# Editing a nanobody against ferrous iron transport protein A

The target is ferrous iron transport protein A from Eubacteriales.

Target sequence: MMAYDEKRGMEMEINLDRLMPGFHGVVTSVNTDEMLRLRLRDFGLVTGTKVTVRYKSPDGGVTALELRGTVVALRTCELRKIRVRLI

Starting nanobody (numbered sequentially, like the target): QVQLVESGGGLVQAGGSLRLSCAASGSTSSIRIVGWYRQAPGKERELVAAINARGGNSYYADSVKGRFTISRDNAKNTVYLQMNSLKPEDTAVYYCAARRIGTRGLYWGQGTQVTVSS

The two are predicted to dock like this:
Amino acid sequence: MMAYDEKRGMEMEINLDRLMPGFHGVVTSVNTDEMLRLRLRDFGLVTGTKVTVRYKSPDGGVTALELRGTVVALRTCELRKIRVRLI
Amino acid sequence: QVQLVESGGGLVQAGGSLRLSCAASGSTSSIRIVGWYRQAPGKERELVAAINARGGNSYYADSVKGRFTISRDNAKNTVYLQMNSLKPEDTAVYYCAARRIGTRGLYWGQGTQVTVSS
């Protein structure tokens, strides 16, 4: 039995507001308020979407996300209820 | 195959420092992400830090940010966790974990105990 485990839980998942430039993620859940969730859906930010952080503002308050061929700038605090798996 | 071996754990007084090492062997060029998890008695395993094998920024859990630093030495195929300003709450078994390109699963080390006394 190898020390490799595809089952359960430990997928190196973090909140999207914590994703930094140099990391890529796949969205695993979006648990924001309904109004924001619908807007994020319009940009394609849904479960299964690959995202990359393009940059963060100097104070860290704005995160530029690259997804589905576009770049969307969002307030970093709006991303805390979105989960991503690091890839 | 990837094999991970942790070292550097031990007993330390609060406020002290330890440096954990995670040495990787086998098909190490296929490793994309390396992370450190910890598990305290009676608690779920939690991700405390992660680093991309190709460089770039690092992830830290809020509970360790500013105190722990993850780094890598590609020549030695080793990832480090420098733990400063240790607290009794940091007491746990620390595990190194790695993900290979194209897989969802993680390879795990056997763990190293860190005990922080007050």
């Amino acid at each position: 039995m190898m020390a490799y485990d595809e089952k359960r839980g430990m997928e190196m998942e973090i909140n999207l507001d914590r994703l930094m430039p140099g990391f890529h993620g796949v969205v695993t859940s979006v648990n924001t308020d309904e109004m924001l969730r619908l807007r994020l859906r319009d940009f394609g930010l849904v479960t299964g979407t690959k995202v990359t952080v393009r940059y963060k503002s100097p104070d860290g308050g704005v995160t530029a996300l690259e997804l589905r061929g576009t770049v969307v700038a969002l307030r970093t605090c709006e991303l805390r209820k979105i989960r991503v798996r690091l890839i | 195959q990837v094999q991970l071996v942790e070292s550097g754990g031990g007993l330390v007084q609060a406020g002290g420092s330890l440096r954990l090492s995670c040495a990787a062997s086998g098909s190490t060029s296929s490793i994309r992400i390396v992370g450190w998890y910890r598990q305290a008695p009676g608690k779920e395993r939690e991700l405390v830090a992660a680093i991309n094998a190709r460089g770039g920024n690092s992830y830290y859990a809020d509970s360790v940010k500013g105190r722990f630093t993850i780094s890598r030495d590609n020549a030695k195929n080793t990832v480090y966790l420098q733990m400063n300003s240790l607290k009794p709450e940091d007491t746990a078994v620390y595990y190194c974990a790695a993900r290979r390109i194209g897989t969802r699963g993680l390879y795990w080390g056997q763990g190293t105990q860190v005990t922080v006394s007050s």

The structures here are computed, and every conclusion about binding is a prediction drawn from them.

## Candidate 1

We make p.Asn52Ser, p.Thr103Asp and p.Gly105Ala. In CDR2, Asn52 hydrogen-bonds to the backbone of target Gly22 and rests on Phe23; in CDR3, Thr103 and Gly105 graze target Tyr4. The result is a large predicted loss, with no reliable binding arrangement. Serine may be too short for asparagine's bond, but any of the edits could be responsible.

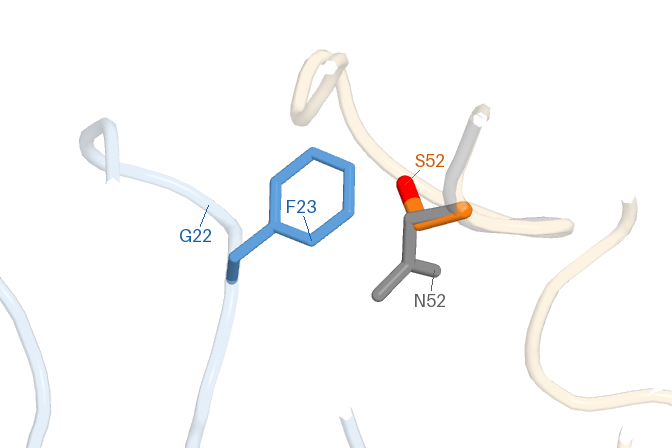
The p.Asn52Ser edit, overlaid on the earlier pose near target Gly22 and Phe23, with the old side chain gray, the new orange and target residues blue. The close-ups each come from a single predicted structure, whose polar contacts are dashed; the text follows the consensus of the predictions, so the two can differ.

## Candidate 2

The edit p.Ile33Val shortens a CDR1 side chain lying against target Met12, Phe23 and Ile87. It comes out ahead in the prediction and becomes the running best. Valine keeps target Met12 and Ile87 and trades Phe23 for Leu86, so a smaller hydrophobic group probably fits this patch more comfortably.

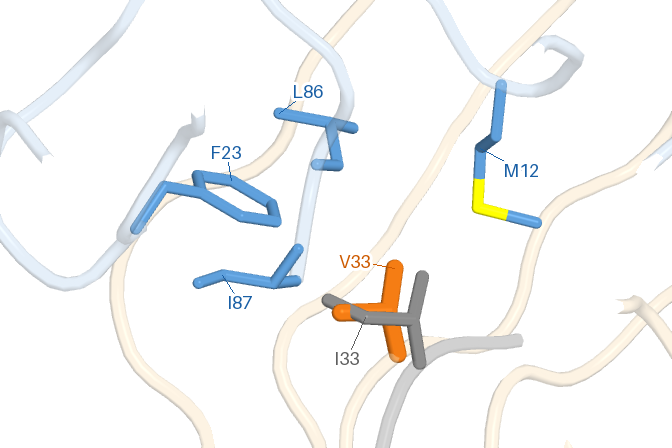
The p.Ile33Val edit among target Met12, Phe23, Leu86 and Ile87.

## Candidate 3

In CDR3 we try p.Arg104Asn and p.Leu106Glu. Arg104 sits near the like-charged target Arg85, while Leu106 pairs its backbone with target Asp5 and packs against Glu11 and Met12. This candidate is far inferior by the score and cannot be placed confidently. Putting a carboxylate beside a methionine and another carboxylate plausibly outweighs any relief of repulsion.

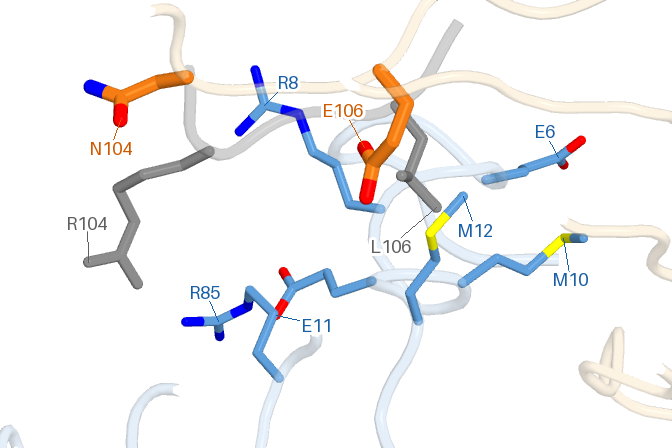
The p.Leu106Glu and p.Arg104Asn edits near target Glu11, Met12 and Arg85.

## Candidate 4

Here p.Ser58Arg and p.Thr103Tyr enlarge peripheral residues: Ser58 in CDR2 brushes target Met20 and Phe23, and Thr103 brushes target Tyr4. The pair is predicted to diminish binding. Arg58 stays marginal, Tyr103 packs on target Tyr4, and binder Asn57 shifts from target Met20 to Phe23. These contacts do not explain the loss.

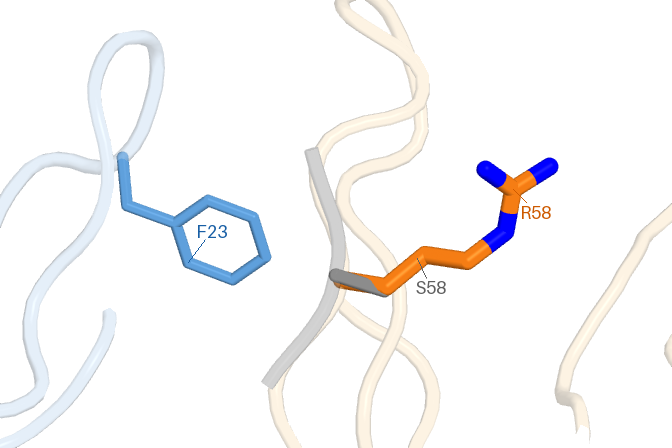
The p.Ser58Arg edit beside target Phe23.

## Candidate 5

Next come p.Arg99Tyr and p.Arg104Tyr in CDR3. Both arginines lie near target Arg85; Arg99 also packs against it and Ile87, and hydrogen-bonds to the backbones of target Glu11 and Leu86. The candidate comes out far behind in the prediction, without a dependable pose. Tyrosine probably cannot reproduce the bridging bonds of a guanidinium group.

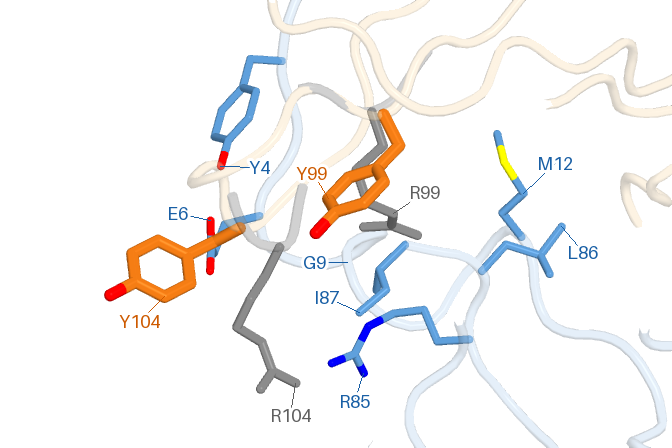
The p.Arg99Tyr and p.Arg104Tyr edits, overlaid on the earlier pose near target Arg85, Leu86 and Ile87.

## Candidate 6

The edits p.Gly35Leu in CDR1 and p.Ala98Thr in CDR3 replace small residues that just reach target Met12. A large predicted loss follows, and no convincing complex forms. Added bulk may fill the space that the methionine needs.

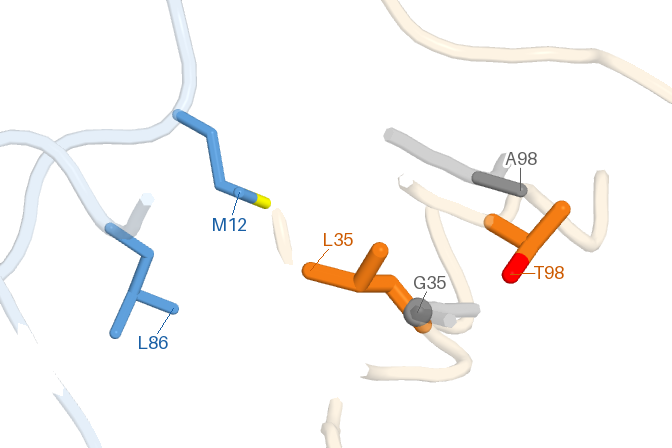
The p.Gly35Leu and p.Ala98Thr edits near target Met12 and Leu86.

## Candidate 7

Combining p.Asn52Pro with p.Arg99Met changes the residues that bond to the target backbone at Gly22 and at Glu11 and Leu86, respectively. The candidate is inferior by the score. Pro52, joined by binder Ala50 and Tyr59, packs on target Phe23, and Met99 on target Leu86 and Ile87, which binder Val33 releases. The old hydrogen bonds vanish, as does binder Asn57's to target Pro21, and the new packing apparently cannot compensate.

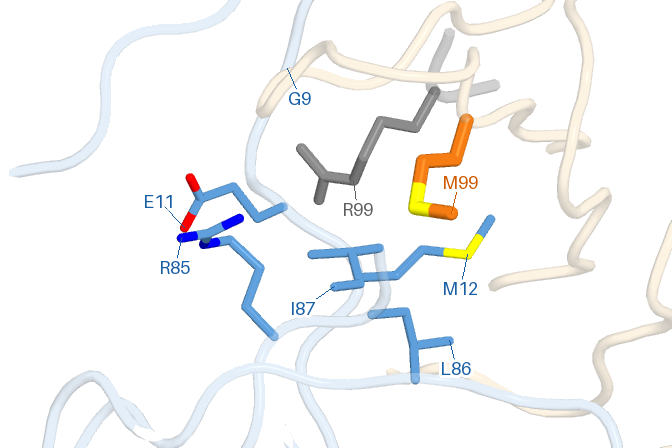
The p.Arg99Met edit near target Glu11, Arg85, Leu86 and Ile87.

## Candidate 8

We pair p.Tyr59Phe, at a CDR2 ring resting on target Ile14 and Arg18, with p.Arg99Glu, at the backbone-binding arginine beside target Arg85. Together they are predicted to diminish binding sharply, leaving the pose uncertain. Glutamate complements the target's arginine in charge but cannot donate hydrogen bonds, which may matter more.

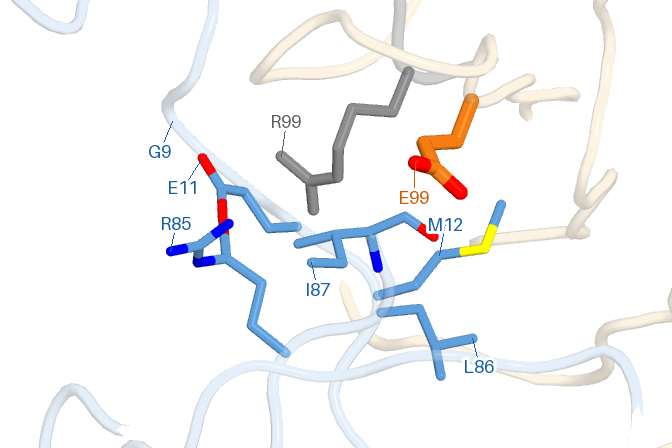
The p.Arg99Glu edit near target Glu11, Arg85 and Leu86.

## Candidate 9

This candidate carries p.Gly105Ala and p.Tyr107Gly in CDR3. Gly105 skims target Tyr4, Asp5 and Glu6, and Tyr107 leans on target Tyr4. By the score it is far inferior, with no trustworthy placement. Losing the ring, or restricting the backbone at 105, could loosen the hold on the target's N-terminal segment.

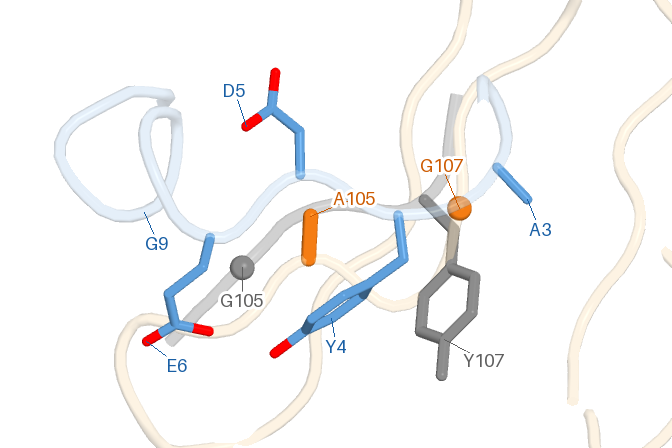
The p.Gly105Ala and p.Tyr107Gly edits, overlaid on the earlier pose near target Tyr4, Asp5 and Glu6.

## Candidate 10

The edits are p.Val33Met, p.Ser58Trp and p.Ala97Glu. Val33 packs against target Met12, Leu86 and Ile87; Ser58 grazes target Met20 and Phe23, and Ala97 in CDR3 grazes target Met12. The trio comes out far behind in the prediction and finds no settled pose. Crowding or an unpaired charge near the target's Met12 could be the cause.

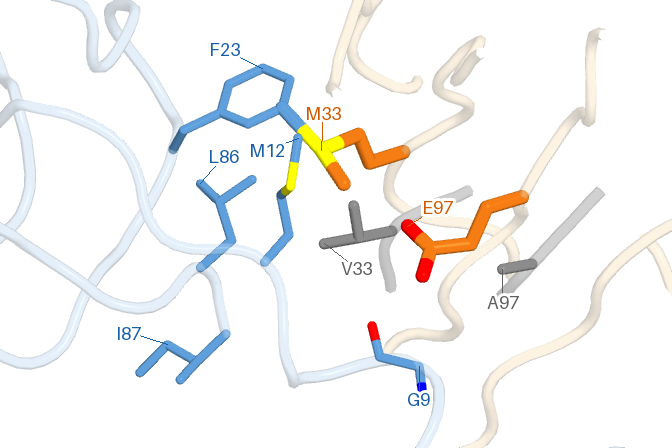
The p.Val33Met and p.Ala97Glu edits near target Met12, Phe23, Leu86 and Ile87.

## Candidate 11

Now we make p.Asn57Gly and p.Thr103Glu. Asn57 in CDR2 packs on target Met20 and bonds to the backbone of Pro21, while Thr103 lightly touches target Tyr4. This is a predicted gain, and both edits enter the running best. Gly57 only skims target Pro21 through Phe23, and Glu103 remains marginal at target Tyr4, so the contacts offer no clear explanation.

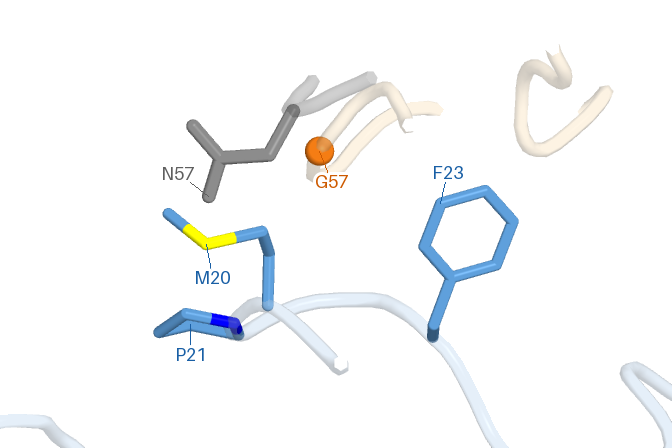
The p.Asn57Gly edit near target Met20, Pro21 and Phe23.

## Candidate 12

With p.Val34Thr and p.Asn52Pro, we alter a CDR1 residue lacking steady contacts and the asparagine at target Gly22 and Phe23. The pair is predicted to boost binding and is carried forward. Thr34 brushes target Met12, and Pro52 packs on target Gly22 and Phe23. Binder Val33 leaves target Ile87 and, with Ala50, meets Phe23, while binder Arg32 reaches target His24. Better enclosure of the phenylalanine may repay the lost hydrogen bond, this time with binder Arg99 intact.

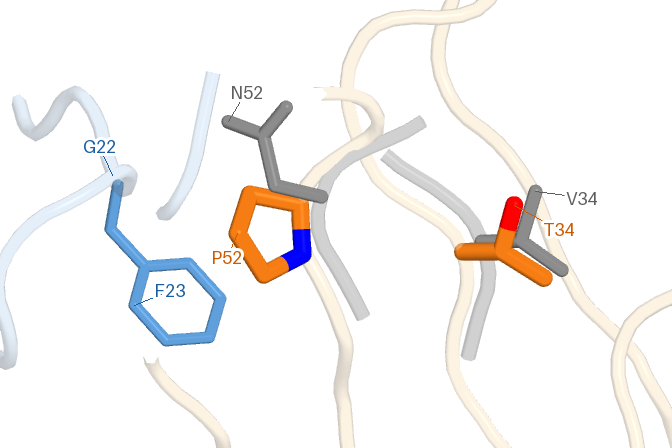
The p.Asn52Pro and p.Val34Thr edits with target Gly22 and Phe23.

## Candidate 13

We introduce p.Arg99Gly and p.Gly105Tyr. Arg99 now bonds to the backbones of target Gly9, Glu11 and Leu86, and Gly105's backbone bonds to target Tyr4. The predicted loss is large, and the binding mode becomes unclear. One edit strips out the arginine's network, and the other may crowd a close approach.

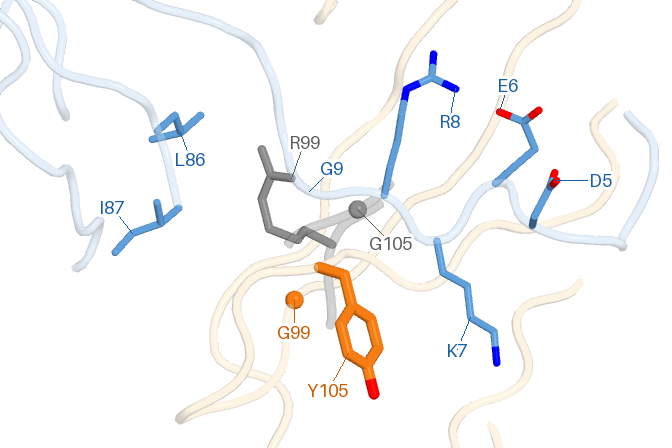
The p.Arg99Gly and p.Gly105Tyr edits near target Asp5, Gly9 and Leu86.

## Candidate 14

The edits p.Arg99Ser and p.Tyr107Trp change the same backbone-binding arginine and the ring against target Tyr4. They come out behind in the prediction. Ser99 merely grazes target Met12, and Trp107 target Lys7. Binder Arg104 gains a salt bridge to target Glu11, but framework Tyr37 loses its bond to target Met12 and Leu47 its packing there. The salt bridge seems a poor exchange for those anchors.

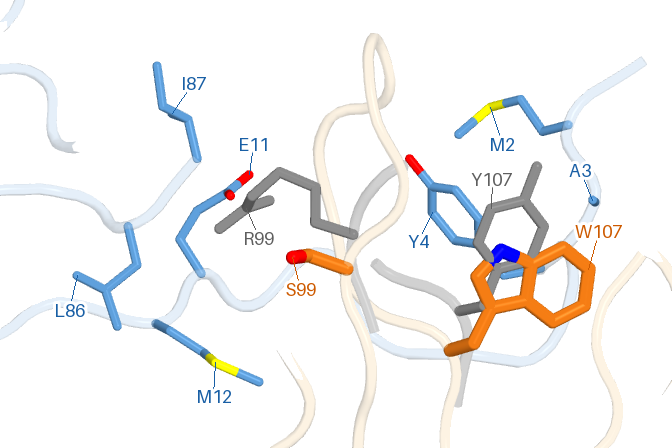
The p.Arg99Ser and p.Tyr107Trp edits near target Tyr4, Glu11, Met12 and Leu86.

## Candidate 15

Here the edits are p.Arg32Phe and p.Leu106Asp. Arg32 in CDR1 lies against target His24 and Ile87, and Leu106 against target Glu11 and Met12. Binding is predicted to diminish greatly, and no reliable pose emerges. As in candidate 3, an acid at 106 probably suits those neighbours poorly, though the other edit may contribute.

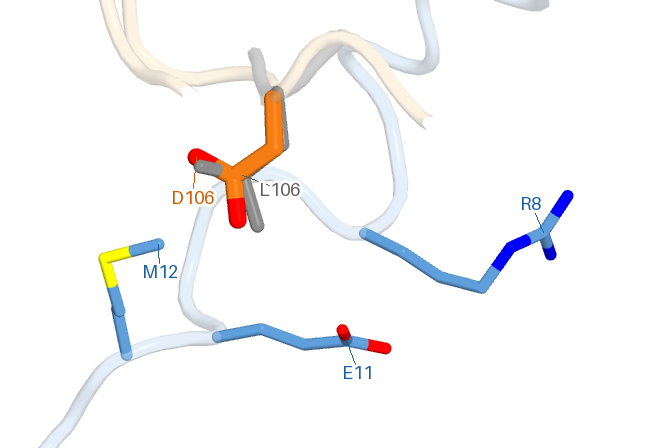
The p.Leu106Asp edit, overlaid on the earlier pose near target Arg8, Glu11 and Met12.

## Candidate 16

The single edit p.Glu103Leu replaces a glutamate that by now packs on target Tyr4. It is far inferior by the score. Leucine makes no lasting contact, binder Tyr37 switches its bond from target Met12 to Glu11, and binder Arg99 loses target Gly9. Glutamate may help hold CDR3 in register with the target.

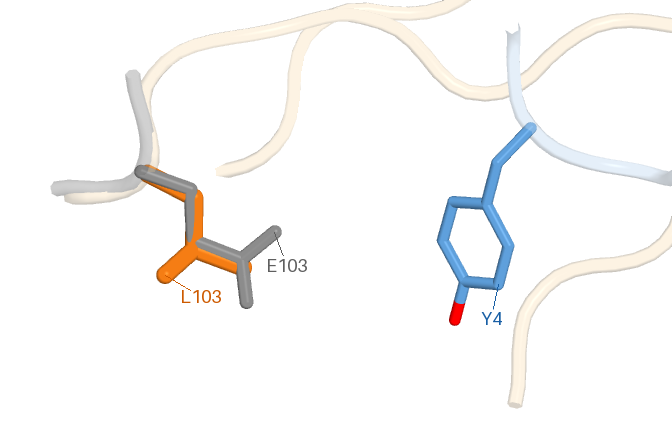
The p.Glu103Leu edit beside target Tyr4.

## Candidate 17

We try p.Pro52Asn, at the proline against target Gly22 and Phe23, with p.Arg100Val, at a CDR3 residue without steady contacts. The candidate comes out far behind in the prediction. Asn52 regains its bond to target Gly22, but binder Ala50 loses target Phe23, Arg32 loses target His24, and Gly57 loses a backbone bond to target Pro21. Proline may organize this region, although Val100, still out of contact, could act indirectly.

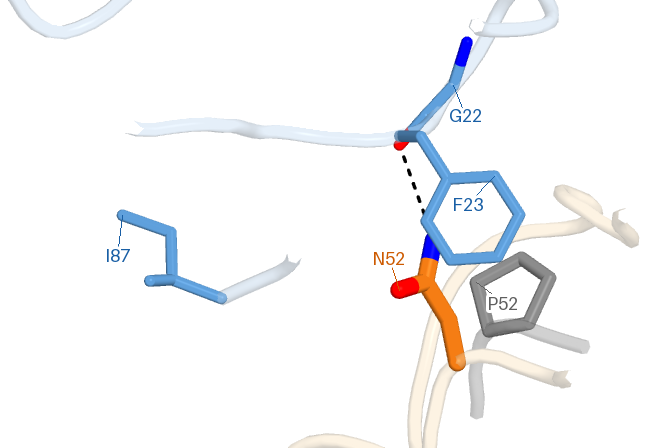
The p.Pro52Asn edit near target Gly22, Phe23 and Ile87.

## Candidate 18

In CDR2 we make p.Gly56Glu, p.Ser58Thr and p.Tyr59Phe. Gly56 brushes target Pro21, Ser58 brushes target Met20 and Phe23, and Tyr59 packs on target Ile14, Arg18 and Phe23. The set is superior by the score and is kept. Each new residue meets the same partners, which leaves the gain unexplained, though the tyrosine hydroxyl appears dispensable.

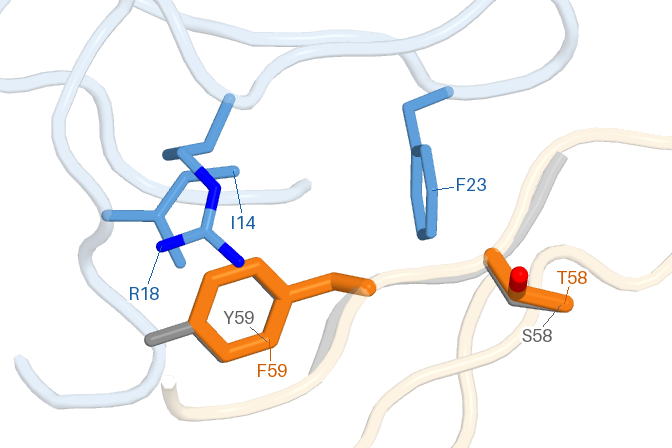
The p.Tyr59Phe and p.Ser58Thr edits near target Ile14, Arg18 and Phe23.

## What the target wants

The best design is candidate 18, which also carries the edits of candidates 2, 11 and 12. It comes out far ahead of the start in the prediction, with a confidently modelled interface.

Final nanobody: QVQLVESGGGLVQAGGSLRLSCAASGSTSSIRVTGWYRQAPGKERELVAAIPARGEGTFYADSVKGRFTISRDNAKNTVYLQMNSLKPEDTAVYYCAARRIGERGLYWGQGTQVTVSS

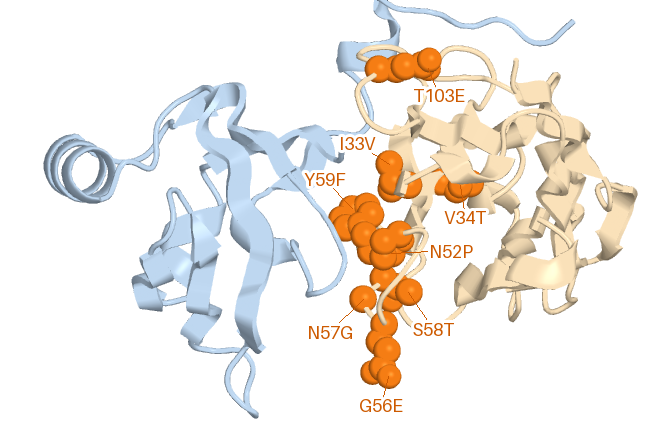
The final complex, with the target pale blue, the binder pale orange and side chains that differ from the start as orange spheres.

The predictions favor close hydrophobic packing around target Met12 and Phe23. Binder Val33 touches both; Tyr37, Leu47 and Leu106 surround the methionine, while Ala50, Pro52 and Phe59 surround the phenylalanine.

They also favor bonds to the target's backbone. Binder Arg99 reaches target Gly9, Glu11 and Leu86, and every candidate replacing it falls behind despite the nearby positive charge of target Arg85. Binder Gly57 pairs with target Pro21, Leu106 with target Asp5, and Trp108 with target Ala3. At the edges, binder Gly105, Tyr107 and Glu103 hold target Tyr4, and Asp62 forms a salt bridge with target Arg18.

The predictions argue against leucine at binder position 103, acids at 106, anything larger than glycine at 105, and extra bulk at 33, 35, 97 or 98 near target Met12. Only valine over isoleucine at 33 and glutamate over leucine at 103 rest on single edits; the other preferences are inferred from combinations and modelled contacts.